User: What surface does this minibinder cover on its target, an ImmA/IrrE family metallo-endopeptidase?

Target: MGETYDPGVEADRLGARVIEWAQPLRCDENGLYLDDFRLIVLRPGLEPIARRSVLAHEVEHARSHDRPTRLTKPRIERLADERAAARLIDDDRLDDLMRTYPRCAARWAVDLQVSPHLLTVHLDATGRMVPNLTDDAIGA

Starting binder: MLEFRLDSPEDLEEVLKELEVNPEDREKVKKGFEKIDSADDEDRYEILKEIITILERAAERIARRRRR

Modelled complex:
């Protein structure tokens, strides 16, 4: 029995607290990490796959003690996405899904329990070829 | 302490009352949250730092009284 990555358990291990709290978030944000407080804030009411993916992203900020500036933020956000996707996605399972359900990226994301955004990040970062699929994932 | 729900204005008022936050600090918290959507990242960070500090100090005061 292989271990399944649980970002909530990892947050505890890192000493980062997780709360659901809408008011600190901008209207288009689902998560935020505040390093001075080791605090992860998630938008309440996220669907479970979305919550898992957003939490995994914020956990990477906590792991690295990120304090982005305006100039460093795009790189730090991209790295958090790549690292979260790598922890959430078992590559052997992904390869099996791609063989079994070709061109069905929404099915892969659901079966892997990851957001379409993080799946797209992972496909790009690992050099997996996804013609036409990229258009579908970007549209999500 | 920050485990209670803070996902609506009514919840915030209840939290401020339960934590016995003084009226001046309650106003700072409310006005700070009103600025979140328009603030840049650095300003938002400083606003949240002040708010969370107020709430944590209030929670600590209550915890100290209950231990006596």
């Amino acid at each position: 029995m292989g271990e399944t990555y649980d970002p909530g358990v990892e947050a505890d291990r890192l000493g980062a607290r997780v709360i659901e709290w809408a008011q600190p978030l901008r209207c288009d944000e689902n998560g935020l990490y505040l390093d001075d407080f080791r605090l992860i804030v998630l938008r309440p009411g996220l669907e479970p796959i979305a919550r898992r993916s957003v939490l995994a992203h914020e956990v990477e900020h906590a792991r690295s003690h990120d304090r982005p500036t305006r100039l460093t933020k795009p790189r730090i956000e991209r790295l958090a996405d790549e690292r979260a996707a790598a922890r959430l996605i078992d590559d052997d399972r992904l390869d099996d899904l791609m063989r079994t359900y070709p061109r069905c990226a929404a099915r892969w994301a659901v079966d892997l329990q990851v957001s379409p955004h993080l799946l797209t990040v992972h496909l790009d970062a690992t050099g997996r070829m996804v013609p036409n699929l990229t258009d579908d994932a970007i549209g999500a | 302490m920050l485990e209670f729900r803070l996902d609506s204005p009514e919840d915030l008022e209840e939290v401020l009352k339960e934590l016995e936050v003084n009226p001046e600090d309650r106003e700072k918290v409310k006005k700070g949250f009103e600025k979140i959507d328009s603030a840049d990242d650095e300003d938002r960070y400083e606003i949240l730092k002040e708010i969370i500090t107020i709430l944590e100090r209030a929670a600590e005061r209550i915890a100290r009284r209950r231990r006596r």

Advisor: It covers strands and loops where the target's Trp21, Pro24, Leu34 and Phe37 form a hydrophobic patch, bordered by charged residues such as Arg26, Glu29, Asp36 and Lys73. All structures and outcomes here are computed, so they are plausible but untested. Each variant is compared with the template, the best binder so far.

User: If I change the binder's aspartate 7 to glutamate and leucine 48 to alanine, would it lose grip?

Advisor: Yes, its predicted grip loosens, so the template stays. Leu48 rests against the target's Pro24 and Leu34, whereas alanine only grazes Leu32 and Leu34. Glu7 also loses the contact with target Pro44. Shrinking the leucine probably leaves a gap, though either edit could be responsible.

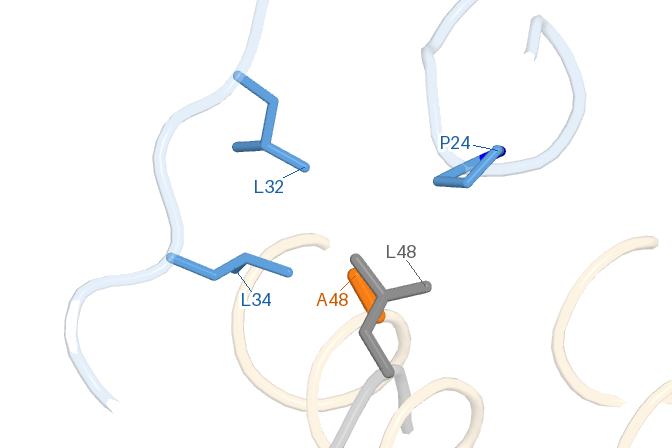
Leucine 48 to alanine near target Pro24, Leu32 and Leu34, with the old side chain gray, the new one orange and target residues blue. In every panel, a dashed line is a polar contact in that particular model; the text follows the consensus of the predictions, so the two can differ.

User: Is isoleucine 52 to phenylalanine an improvement?

Advisor: Yes, a predicted improvement, and it becomes the template. On the binder's third helix, Ile52 touches the target's Trp21 and Phe37. Phenylalanine keeps both and also reaches Pro24, Leu34 and Leu39, so the larger ring appears to fill the hydrophobic patch better.

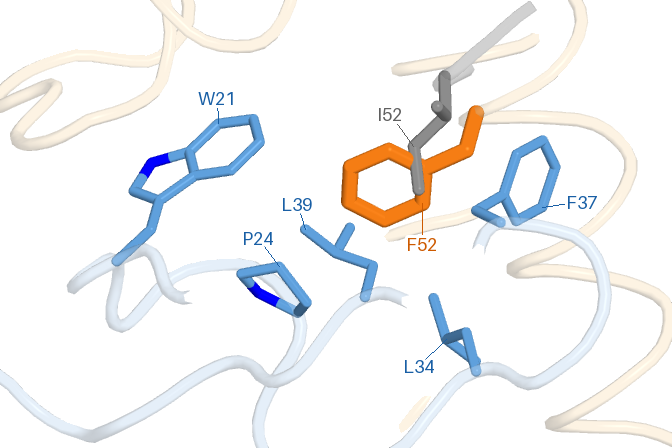
Isoleucine 52 to phenylalanine among target Trp21, Pro24, Leu34, Phe37 and Leu39.

User: I only have budget for variants that improve binding. Does arginine 44 to phenylalanine with leucine 55 to serine qualify?

Advisor: It doesn't; predicted binding falls sharply. In the template, Arg44 forms a salt bridge with the target's Glu29 and a hydrogen bond to the Pro24 backbone, while Leu55 leans on target Trp21. The variant has no reliable modelled placement, so its contacts are unknown. Phenylalanine cannot make those polar bonds and serine offers little hydrophobic surface, so both are suspects.

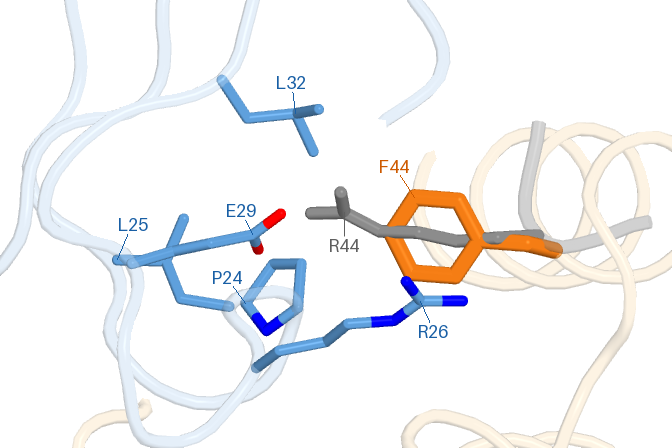
Arginine 44 to phenylalanine near target Pro24, Arg26 and Glu29.

User: So if I introduce aspartate 41 to leucine, glutamate 42 to glutamine and phenylalanine 52 to tyrosine, does binding go down?

Advisor: Yes, it is predicted to drop steeply. Leu41 gives up salt bridges with the target's Arg26 and Lys73, and Gln42 loses contact with target Thr69 and Arg70. Tyr52 keeps the same neighbors but brings a hydroxyl into hydrophobic surroundings. Lost charge pairing or that hydroxyl could explain the drop.

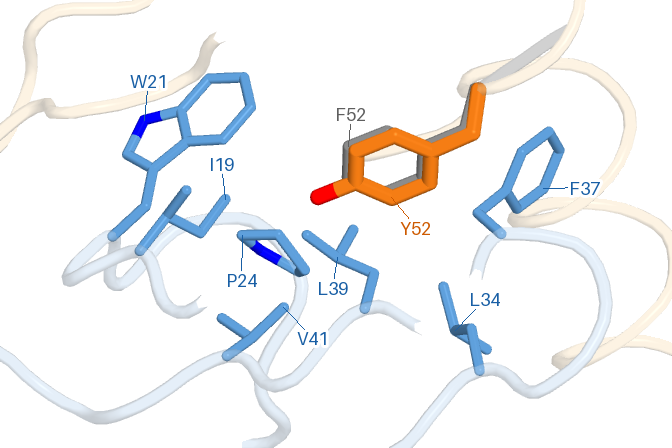
Phenylalanine 52 to tyrosine among target Trp21, Pro24, Leu34 and Phe37.

User: Explain whether glutamate 42 to arginine gains or loses affinity.

Advisor: Neither; predicted affinity is about the same, and the template stays. Glu42 touches the target's Thr69 and hydrogen bonds to the Arg70 backbone, while arginine finds no lasting partner. Those contacts seem dispensable, which points toward the other edits in the previous variant.

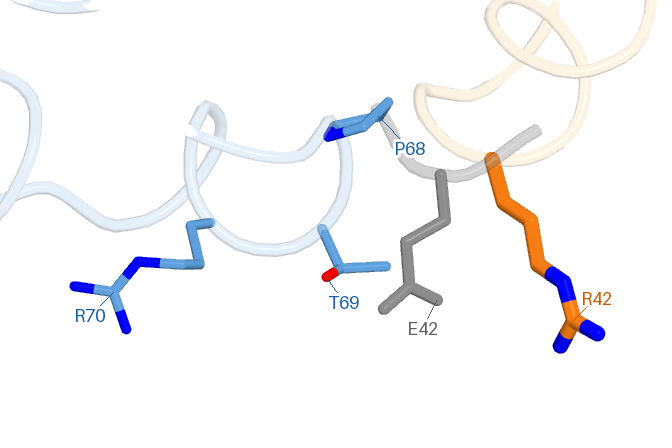
Glutamate 42 to arginine near target Pro68, Thr69 and Arg70.

User: Would phenylalanine 33 to tyrosine, glutamate 42 to serine and lysine 49 to arginine loosen the grip?

Advisor: Yes, the modelled grip loosens. Tyr33, on the second helix, still meets the target's Trp21, Gln23 and Pro24. Ser42 loses contacts that already look dispensable. Arg49 keeps the salt bridge to target Asp36 but lies near target Arg67. That repulsion or the added hydroxyl may be the cost.

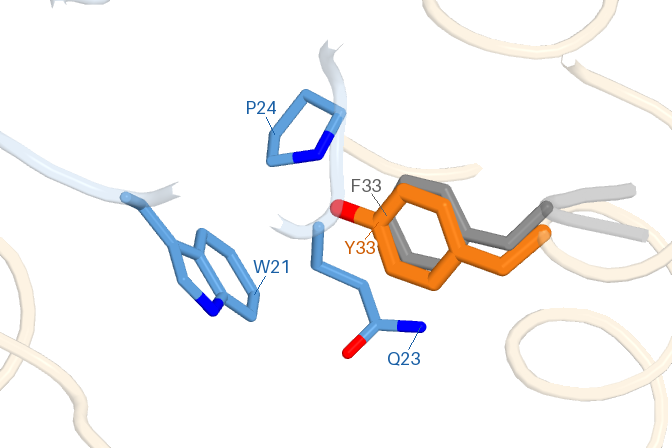
Phenylalanine 33 to tyrosine beside target Trp21, Gln23 and Pro24.

User: Does leucine 12 to alanine with arginine 44 to glutamine improve on the template?

Advisor: Yes, it is a predicted improvement, and both edits carry forward. Arg44 pairs with the target's Glu29 but sits near its positive Arg26 and Lys73. Neutral glutamine hydrogen bonds to both Arg26 and Glu29 and keeps the bond to the Pro24 backbone, plausibly relieving repulsion. Position 12 trades contact with target Trp21 for a backbone hydrogen bond to Gln23, so it may share the credit.

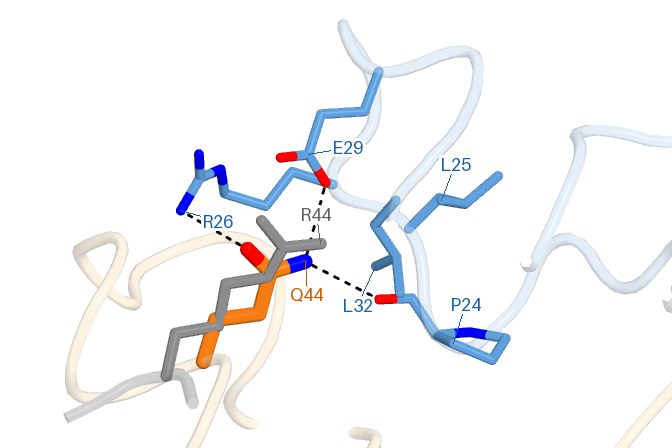
Arginine 44 to glutamine near target Pro24, Arg26 and Glu29.

User: Is aspartate 7 to lysine with glutamine 44 to aspartate worth my budget?

Advisor: No; predicted binding goes far down. Asp44 gains a salt bridge with the target's Arg26 but loses the hydrogen bonds to Glu29 and the Pro24 backbone. Lys7 only brushes target Glu20, where Asp7 has a backbone-to-backbone bond. A site flanked by both charges may prefer a neutral amide, though the lysine could also matter.

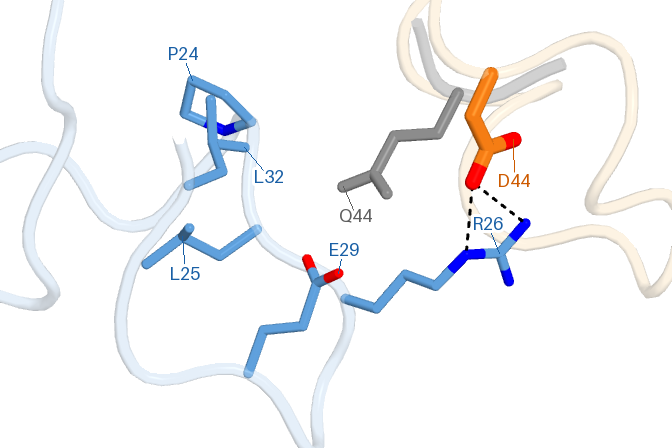
Glutamine 44 to aspartate near target Pro24, Arg26 and Glu29.

User: If I introduce arginine 5 to asparagine and glutamate 46 to aspartate, does binding drop?

Advisor: No, it is expected to hold steady, and neither edit is kept. Neither original residue has a stable target contact. Asp46 has none either, and Asn5 just skims the target's Arg17, so the interface changes little.

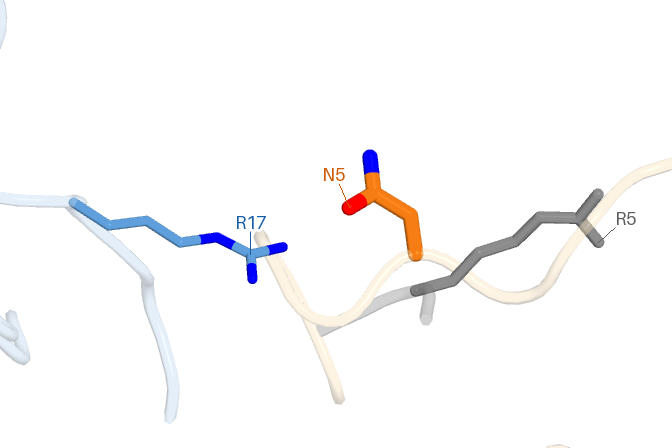
Arginine 5 to asparagine near target Arg17.

User: Does affinity rise or fall with alanine 12 to leucine, phenylalanine 33 to methionine and phenylalanine 52 to isoleucine?

Advisor: It loses predicted affinity. Of the broad patch that Phe52 covers, Ile52 reaches only the target's Phe37. Met33 keeps the old neighbors, and Leu12 touches target Gln23 without the backbone bond. Position 52 is the likeliest cause, given the earlier gain from phenylalanine alone.

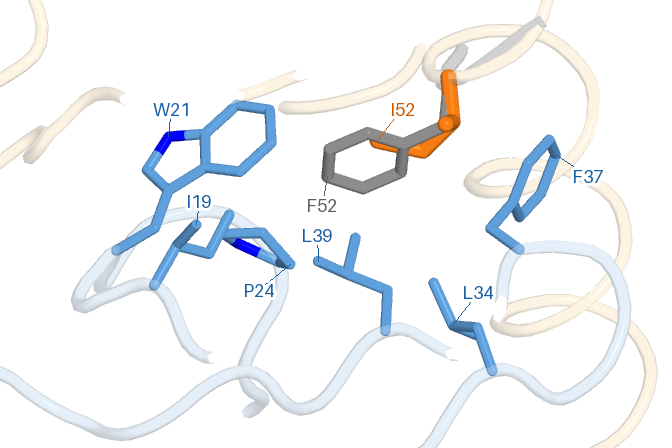
Phenylalanine 52 to isoleucine among target Trp21, Pro24, Leu34 and Phe37.

User: Would the alanine 39 to arginine variant lose grip?

Advisor: Yes, its predicted grip weakens. This loop residue hydrogen bonds through its backbone to the target's Arg26 both before and after, so the contacts don't explain the loss. Extra positive charge near a basic part of the target is one possibility.

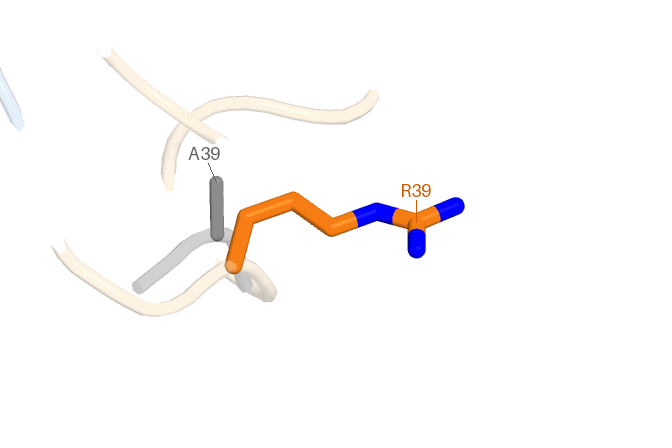
Alanine 39 to arginine, with no target residue close enough to be drawn.

User: Is aspartate 7 to glutamate with isoleucine 36 to valine and leucine 48 to histidine an improvement?

Advisor: No, it's a large predicted step backward. His48 hydrogen bonds to the target's Pro24 backbone but puts a polar ring against its Leu32 and Leu34. Val36 makes only faint contact where Ile36 meets target Leu25 and Arg26, and Glu7 loses the backbone bond to target Glu20. Position 48 probably prefers a sizable hydrophobic side chain, but both variants that change it also carry Glu7.

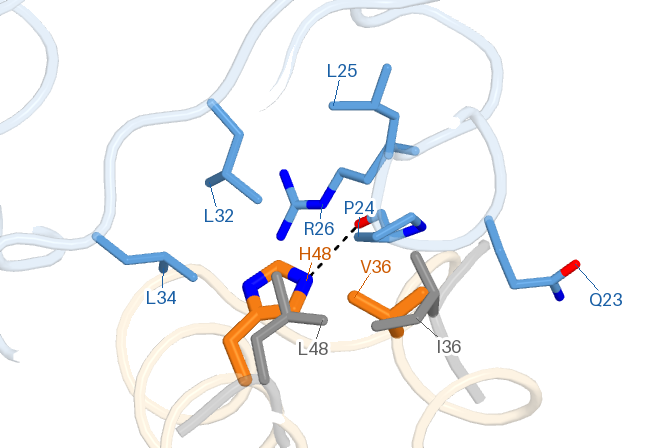
Leucine 48 to histidine and isoleucine 36 to valine near target Pro24, Arg26, Leu32 and Leu34.

User: Do arginine 5 to asparagine, leucine 6 to valine and aspartate 7 to histidine together qualify for my budget?

Advisor: They qualify; predicted binding goes up, and this becomes the template. The binder's N-terminal loop settles differently along the target's Glu20 strand. Previously unengaged, position 5 now hydrogen bonds to that backbone. Val6 takes over the backbone pairing from position 7, keeping contact with target Trp21 but not Ile19. His7 hydrogen bonds to Glu20 and touches target Pro44.

This pairing seems to outweigh the loss of binder Pro9 and Val15 against Trp21 and of the Ala12 backbone bond. Asn5 brings no gain in its earlier variant, so it probably needs these neighbors if it helps at all.

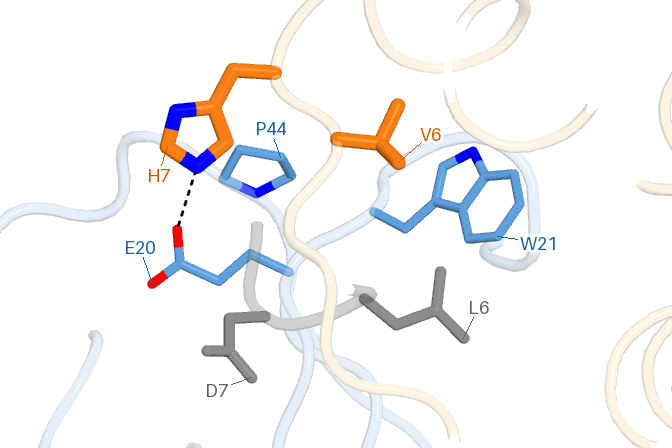
Leucine 6 to valine and aspartate 7 to histidine near target Glu20, Trp21 and Pro44, with the old binder laid onto the new pose.

User: So if I introduce aspartate 37 to leucine, does binding go down?

Advisor: Yes, predicted binding drops. Asp37 hydrogen bonds to the backbone of the target's Cys27, which a leucine side chain cannot do. Binder Asn5 and Val6 also lose their bonds to target Glu20, suggesting that this polar anchor helps position the whole binder.

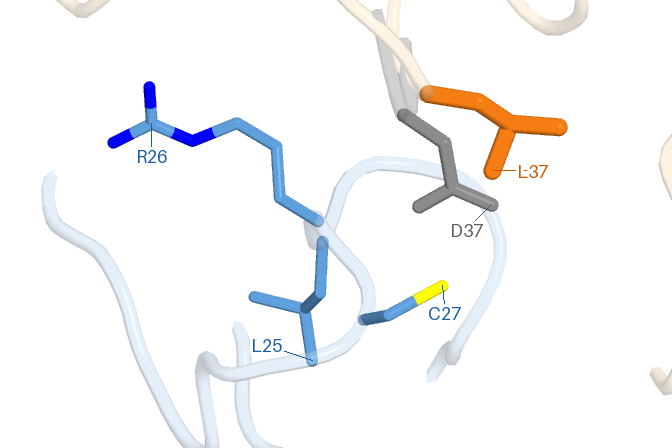
Aspartate 37 to leucine near target Leu25, Arg26 and Cys27.

User: Explain whether leucine 2 to proline, lysine 17 to aspartate and isoleucine 36 to valine gain or lose affinity.

Advisor: Neither; modelled affinity is conserved, so the template stays. Position 2 only grazes the target's Arg17 either way, and binder position 17 stays off the interface. Val36 keeps isoleucine's contacts with target Leu25 and Arg26, so the smaller side chain seems sufficient here.

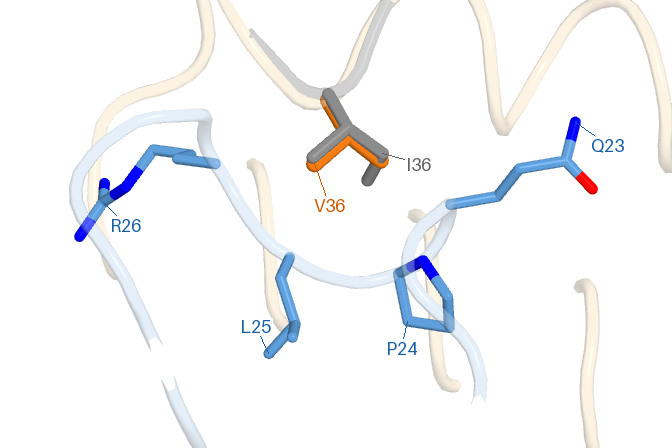
Isoleucine 36 to valine near target Gln23, Pro24, Leu25 and Arg26.

User: Would isoleucine 36 to valine with arginine 68 to glutamine lose grip?

Advisor: No, the predicted grip stays about the same, and the template is unchanged. Val36 again meets the target's Leu25 and Arg26, and the binder's final residue has no stable contact in either form. This suggests valine is not the main problem in the earlier His48 variant.

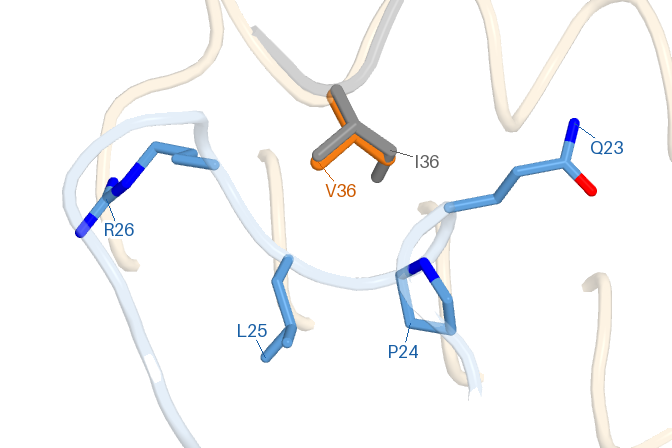
Isoleucine 36 to valine beside target Leu25 and Arg26.

User: Which design is best overall, and what does this target want?

Advisor: The best carries Asn5, Val6, His7, Ala12, Gln44 and Phe52, and is predicted to bind far better than the start: MLEFNVHSPEDAEEVLKELEVNPEDREKVKKGFEKIDSADDEDQYEILKEIFTILERAAERIARRRRR

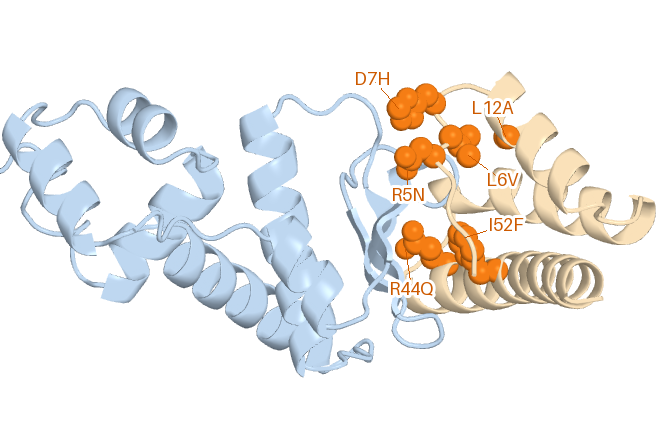
The final complex, with the target pale blue, the binder pale orange and side chains that differ from the start as orange spheres.

The predictions favor a hydrophobic center, with binder Phe33, Leu48, Phe52 and Leu55 covering the patch around the target's Trp21, Pro24, Leu34 and Phe37. Phenylalanine at 52 has the most direct support, and position 36 accepts isoleucine or valine.

At the rim, they favor binder Asp37 bonding to the target's Cys27 backbone, Asp41 facing its Arg26 and Lys73, neutral Gln44 between its Arg26 and Glu29, and Lys49 paired with its Asp36. Binder Asn5, Val6 and His7 are favored as a group along target Glu20.

They argue against leucine at binder position 37 and arginine at 39. Less certainly, since those edits come in combination, they also disfavor removing the charge at 41, making 44 charged or aromatic, and putting smaller or more polar side chains in the hydrophobic center.